Engineer: The surface our binder covers combines strands, loops and a helix, with hydrophobic side chains among charged ones. It belongs to a DUF3846 domain-containing protein from Faecalibacterium.

Target sequence: MDRYMIVIPAKNRAFNMKCDDGDSMKLETLQKLVGGPIEPVPALLSAEWAREKNVDGILLLVNEEGLMNERPLTNQRASEMTAAELVGPAVVAAKRGDELIGFAKPVVETICAEWL

Starting minibinder, 66 residues: MELDLENAGEYGPEEVRELLREKAEQVDDPEVKERAERILADETIENAAVYVSMIVQVLEAIEAEQ

Modelled complex:
Amino acid sequence: MDRYMIVIPAKNRAFNMKCDDGDSMKLETLQKLVGGPIEPVPALLSAEWAREKNVDGILLLVNEEGLMNERPLTNQRASEMTAAELVGPAVVAAKRGDELIGFAKPVVETICAEWL
Amino acid sequence: MELDLENAGEYGPEEVRELLREKAEQVDDPEVKERAERILADETIENAAVYVSMIVQVLEAIEAEQ
Repeated sequence: MDRYMIVIPAKNRAFNMKCDDGDSMKLETLQKLVGGPIEPVPALLSAEWAREKNVDGILLLVNEEGLMNERPLTNQRASEMTAAELVGPAVVAAKRGDELIGFAKPVVETICAEWL
Repeated sequence: MELDLENAGEYGPEEVRELLREKAEQVDDPEVKERAERILADETIENAAVYVSMIVQVLEAIEAEQ
């Protein structure tokens, strides 16, 4: 079963990316997607939604150094998903224990419809 | 700036490279052109969705500087 993470650019439409390391994404790929070192930020999530999707939570992965850029671009959608100010591209992943994993395709569609 | 990103993970590398080349050519900023050239020269990127993400990052940085 293929798993996907969602890439949310700061100003453009989100798109899906198939995981390239089993259920997860290689660190090198994630760093390219966010443009730097990874900082995970927990998404706002109801407990019922988490149980329904069998995950511990949703994380948005962003560039740890993003606010140090000369002209950081606010990512409105990612900021609303986390109740934090996030800049630059974000990658949406699931948390399962200490692992970052992608989502099955129907879950991706639900996240996109609800949040994006 | 707007990109048509339907099924971005299914674009071929050549299509993504040409889009980046075209957009960077429309910008006068030499730093932006240099960033685009570095991405285009990076032959280690085989995934079209990664290329699209990197292109979008550069194009959004261009927009922010204007």

How do they meet?

Analyst: Mostly through binder helix 3, which lies against target P9, N12, M17, K32 and P89. The structures and binding changes here all come from computed predictions, not measurements.

Engineer: Does the binder mutant L3T/D42F bind less well than the start?

Analyst: Yes, it is predicted to bind less well. Of these binder loop residues, L3 has no consistent contact and D42 only grazes target K32. The mutant cannot be placed reliably, and neither edit can be blamed alone.

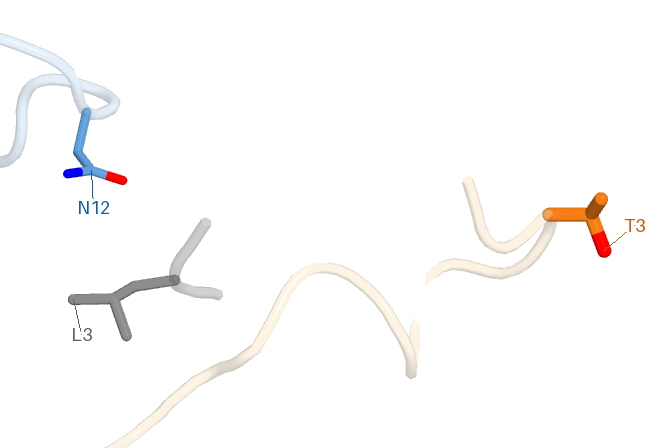
L3T laid onto the earlier pose, with the old side chain gray, the new one orange and target N12 blue. Throughout, dashed lines are the polar contacts of just the one model drawn; the text goes by what most predictions agree on, which may be fewer bonds.

Engineer: Does S53E retain less affinity than the start?

Analyst: Yes, far less predicted affinity. Binder S53, in helix 3, just reaches target V7, F15 and L33. The mutant's placement is uncertain, but burying a charge among those hydrophobic residues is probably costly.

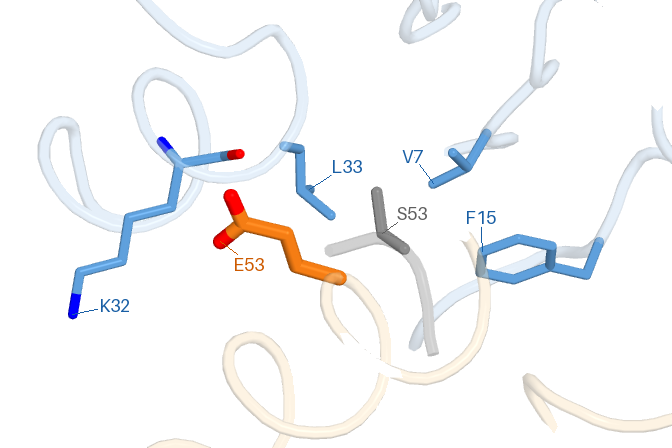
S53E with target V7, F15, K32 and L33.

Engineer: Is A64I tighter or looser than the start?

Analyst: Looser, as modelled. Binder A64, late in helix 3, rests against target L73. A branched isoleucine may not fit there, though the mutant has no dependable pose to confirm it.

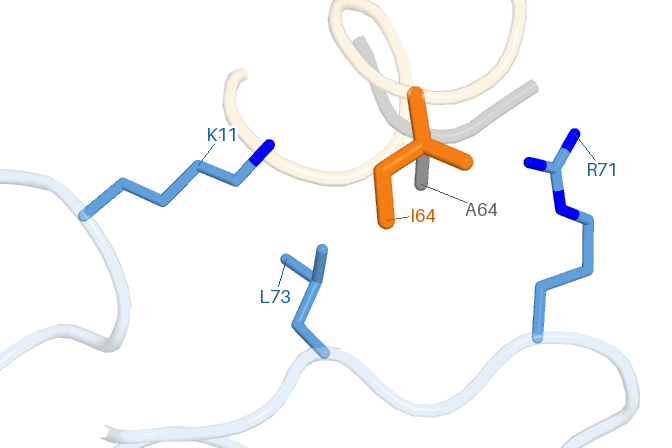
A64I with target K11, R71 and L73.

Engineer: Does S53L favour or disfavour binding?

Analyst: It favours predicted binding and becomes the best design so far. Where serine hardly made contact, leucine nestles against target V7, P9, F15, L33 and P89, apparently filling a hydrophobic pocket.

The pose shifts too. Binder E31 and E46 gain salt bridges to target R71 and K26, respectively, and binder N47 hydrogen-bonds to target D20. Binder V50 leaves target M17, and binder Q57 loses its bonds to the target backbone.

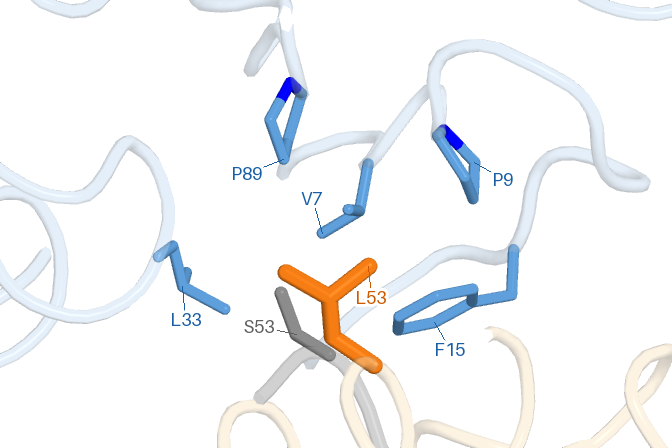
S53L with target V7, P9, F15, L33 and P89.

Engineer: On that design, how does V56A affect recognition?

Analyst: Predicted recognition looks essentially the same, and valine stays. In helix 3, it touches target P9 and N12, while alanine keeps only N12. Binder L5 also leaves target F15, so these contacts seem dispensable here.

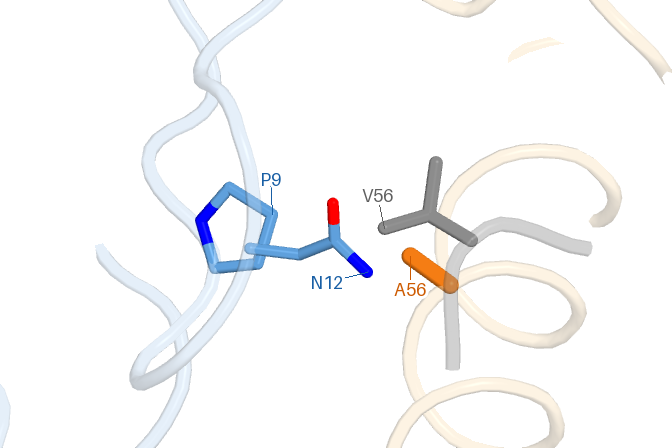
V56A with target P9 and N12.

Engineer: Is N47F an improvement on the best design so far?

Analyst: No, it is a large predicted step backward. Binder N47, in the loop before helix 3, hydrogen-bonds to target D20 and leans on target T29. Phenylalanine cannot make that bond and may be too bulky, although its placement is unresolved.

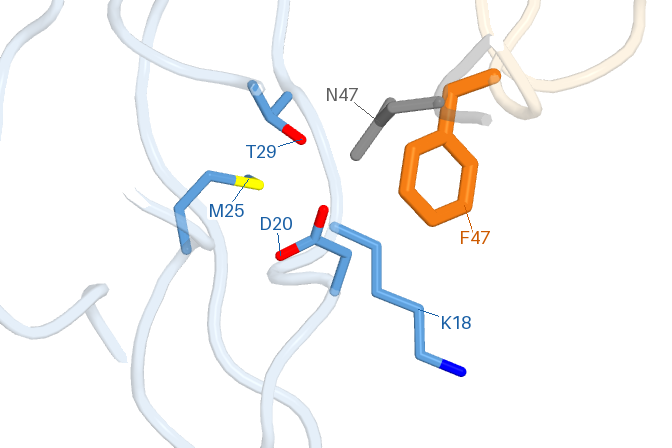
N47F with target K18, D20, M25 and T29.

Engineer: Does the E10G mutant bind less well?

Analyst: Yes, far less well in the prediction. Binder loop residue E10 only brushes target Y4 and K18, which hardly explains the drop. The mutant has no reliable pose; glycine may make the loop too flexible.

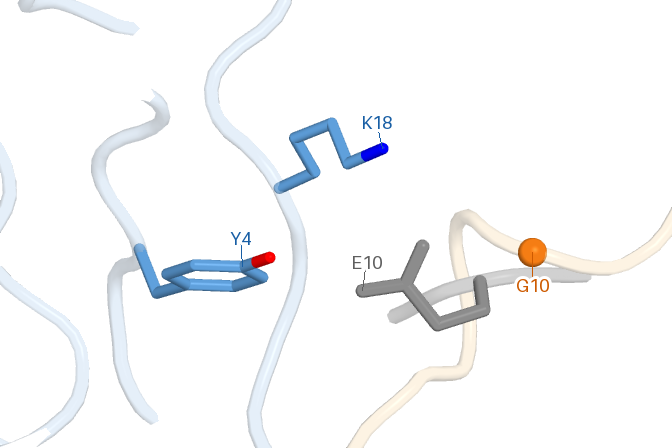
E10G laid onto the earlier pose, with target Y4 and K18.

Engineer: Does I39R retain less affinity?

Analyst: No, it is expected to hold more, and it is carried forward with S53L. The isoleucine in helix 2 has no lasting target contact, whereas arginine hydrogen-bonds to the backbone of target K32. That longer reach seems to outweigh both the lysine's nearby positive charge and the lost salt bridge from binder E31 to target R71.

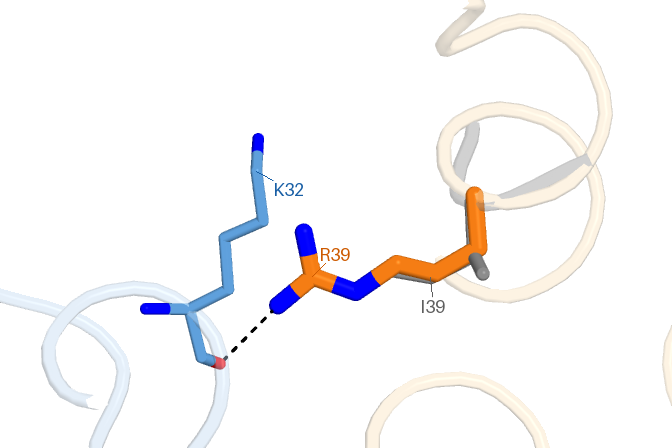
I39R with target K32.

Engineer: Relative to S53L/I39R, is N47D tighter or looser?

Analyst: Far looser, by prediction. Aspartate is about asparagine's size, but swaps a hydrogen-bond donor for a negative charge beside target D20. No trustworthy pose emerges, yet this and N47F together suggest that the neutral amide matters.

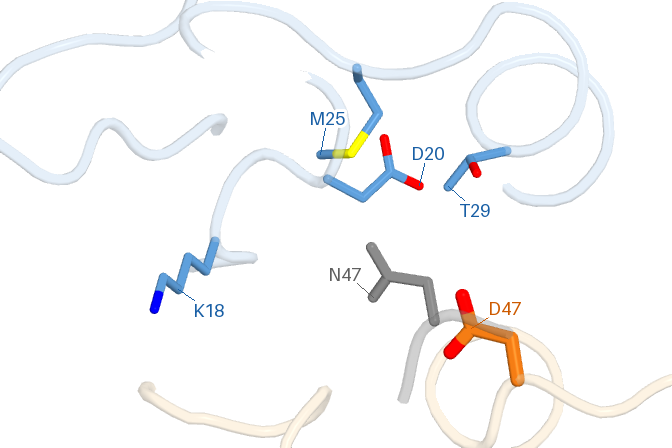
N47D with target K18, D20, M25 and T29.

Engineer: Comment on whether E6D favours or disfavours binding.

Analyst: It does neither in the model and is not kept. Either acid at this loop position forms a salt bridge with target R13, so the shorter one apparently suffices.

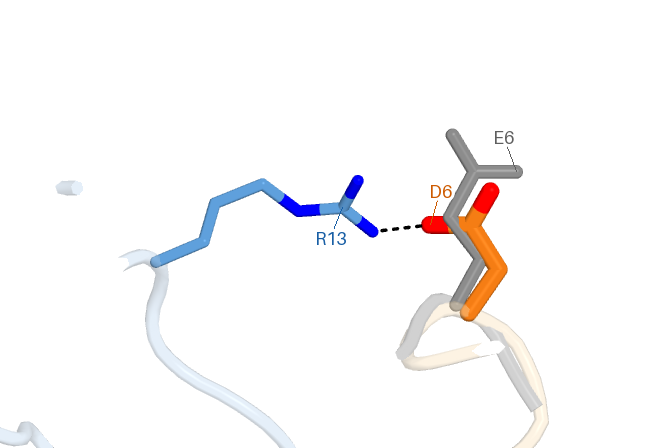
E6D with target R13.

Engineer: What does Y51L do to recognition?

Analyst: Predicted recognition suffers. Neither residue at this helix 3 position steadily contacts the target, and binder R39 merely moves away from the charge of target K32. The contacts don't explain the loss; tyrosine might support the binder's own fold.

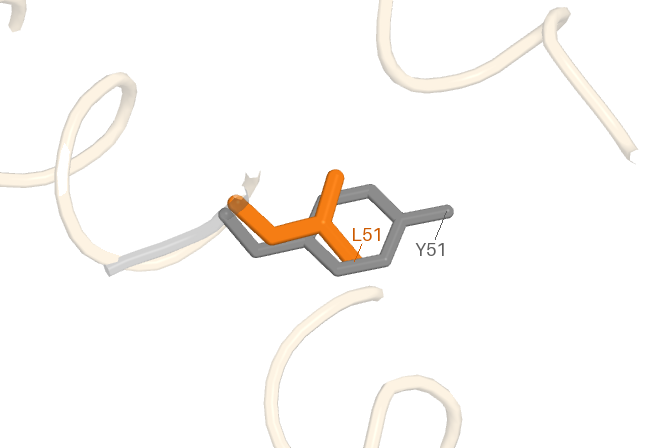
Y51L, with no target residue close enough to draw.

Engineer: Is G9Q an improvement?

Analyst: No, a large step backward is predicted. The loop glycine skims target N16, while glutamine lies against target M17 and K18 and bonds to the latter's backbone. Binder D29 also gains a salt bridge to target R71. However, binder N47 loses target D20 and T29, and binder E31 approaches the like charge of target E70. The new contacts may come at the expense of more valuable ones.

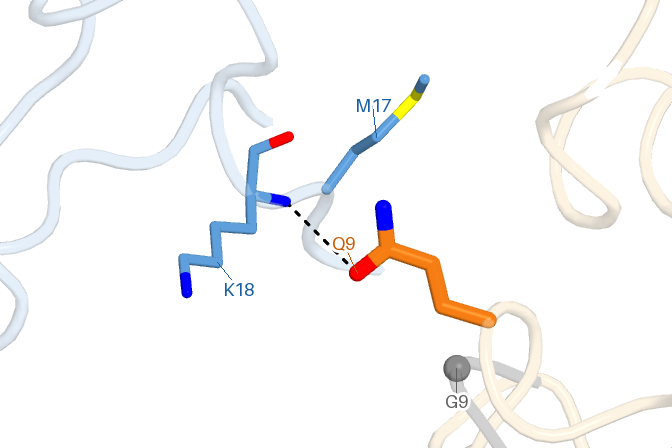
G9Q with target M17 and K18, the old binder laid onto the new pose.

Engineer: Does E46I/V50A bind less well?

Analyst: Yes, it is computed to bind far less well, with no settled pose. The edits remove the loop charge that pairs with target K26 and shrink the helix 3 side chain resting on target K32 and L33. Either or both could be responsible.

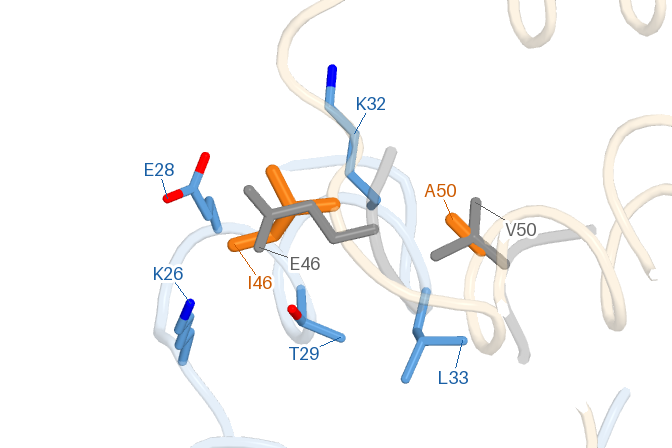
E46I/V50A with target K26, E28, T29, K32 and L33.

Engineer: Does N47D/L53A retain less affinity?

Analyst: Yes, it retains less, as predicted. Binder D47 loses the contacts with target D20 and T29, and binder A53 reaches only F15 in the target's pocket. The pose shifts, and binder R39 and D42 release target K32 while binder M54 and Q57 engage it. The contacts don't show why the pair costs less than N47D alone.

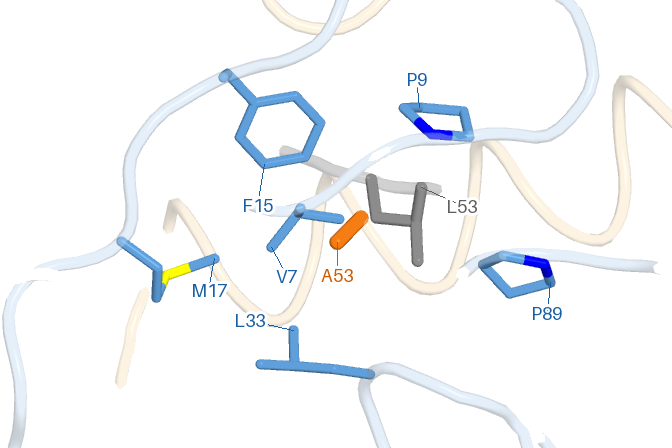
L53A with target V7, P9, F15, M17, L33 and P89.

Engineer: Is P30E/M54D tighter or looser than the best design so far?

Analyst: Tighter in the model, so both edits join S53L/I39R. These positions, in helices 2 and 3, have no steady target contact before or after. Elsewhere, binder L5 gains a backbone-to-backbone bond with target N16, binder N7 bonds to target K105, and binder E60 settles against target N12. Binder L53 and V56 lose target V7 and P9, respectively. The benefit looks indirect and cannot be assigned to either edit.

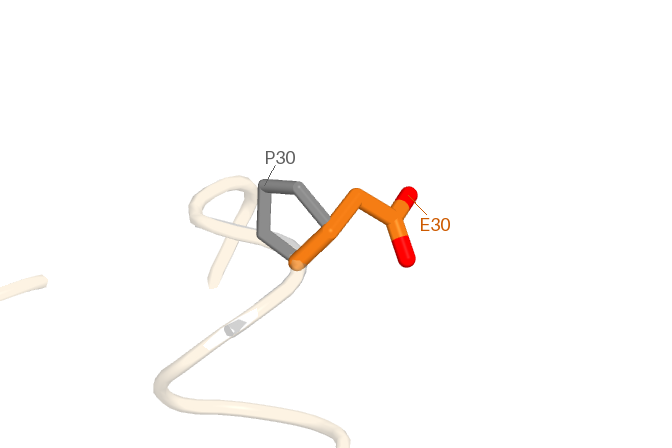
P30E, the old binder laid onto the new pose, with no target residue near enough to draw.

Engineer: On this background, does E6D favour or disfavour binding?

Analyst: Again neither, by prediction, and glutamate stays. Both versions now bond to target K105 through their backbone, which should depend little on side-chain length. Binder E60 loses a salt bridge to target R13 at no evident cost.

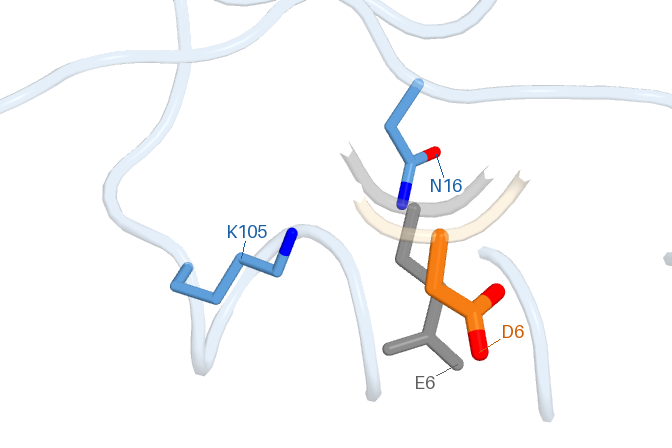
E6D with target N16 and K105.

Engineer: How does E10Q affect recognition?

Analyst: Modelled recognition is essentially unchanged, so the edit is left out. Glutamine removes a negative charge near target D2 and makes no stable contact, while binder N7 trades its bond to target K105 for contact with target Y4. This suggests that E10G's drop came from something other than lost charge.

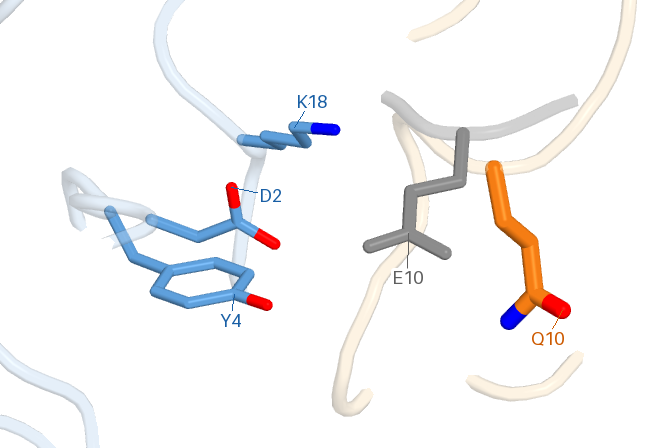
E10Q with target D2, Y4 and K18.

Engineer: Is A8L an improvement?

Analyst: No, it is a predicted step backward. Binder A8, in the early loop, shares a backbone hydrogen bond with target N16. Leucine instead presses against target F15, while binder L5 loses target R13 and N16, and binder N7 loses target K105. The bulk probably pushes the loop off the target's strand.

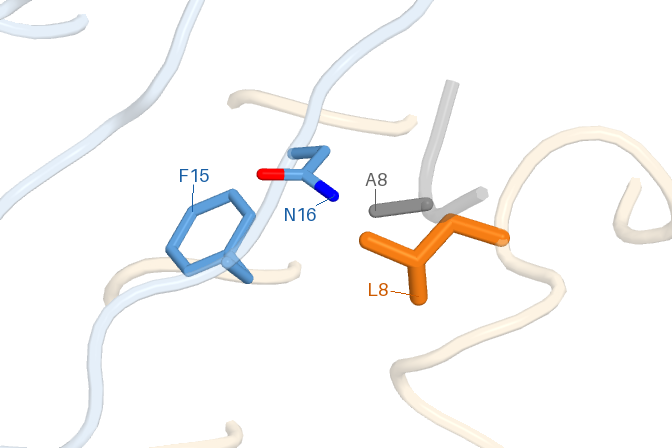
A8L with target F15 and N16.

Engineer: Does I55V bind less well?

Analyst: No, it is predicted to bind better, and it is kept. Neither side chain at this helix 3 position holds a target contact, but binder E60 gains packing against target R13. The smaller residue may let the helix settle differently, though the contacts leave the cause open.

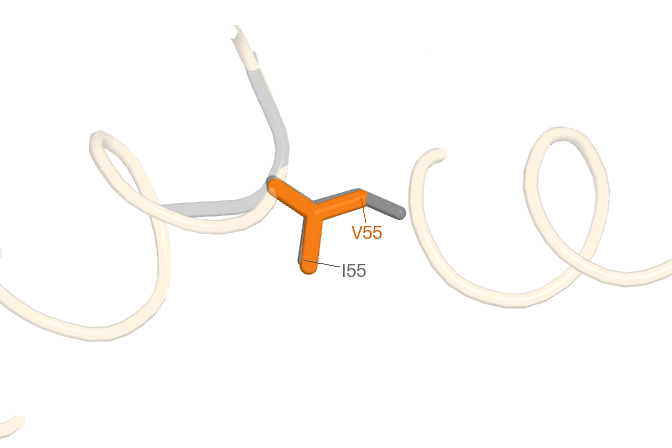
I55V, with no target residue within drawing distance.

Engineer: Which design is best overall?

Analyst: P30E/I39R/S53L/M54D/I55V, which is predicted to bind far better than the start.

Its sequence: MELDLENAGEYGPEEVRELLREKAEQVDDEEVKERAERRLADETIENAAVYVLDVVQVLEAIEAEQ

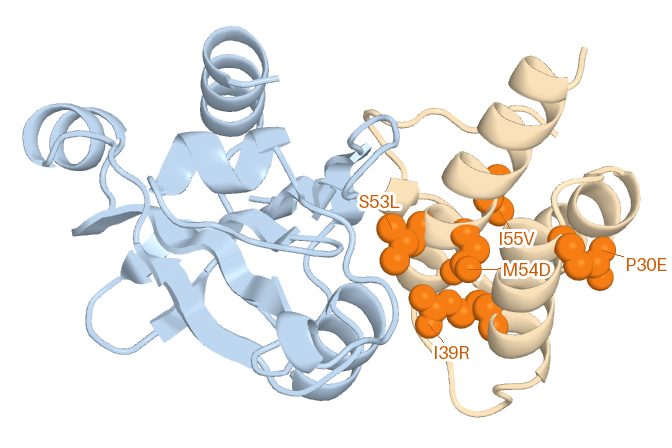
The whole final complex, target pale blue and binder pale orange, with side chains that differ from the start as orange spheres.

Engineer: What does this target want from a binder?

Analyst: The predictions favour a hydrophobic centre, with leucine at binder position 53 against target P9, F15, L33 and P89, flanked by binder A49, V50 and V52.

Around it they favour matched polar partners: a neutral amide at binder 47 for target D20, and arginine at binder 39, which reaches the backbone of target K32 when introduced, although that bond is not among the final contacts. Binder E31, D42 and E46 pair with target R71, K32 and K26, respectively, and binder E60 bonds to target N12 and R13, but no mutant isolates their contributions.

They also favour an early loop lying along target F15 and N16, with small residues at binder 8 and 9. Away from the interface, they prefer binder Y51, V55 and the E30/D54 pair. They disfavour an acid at binder 47 or 53, glycine at binder 10, and added bulk at binder 8, 9, 47 or 64.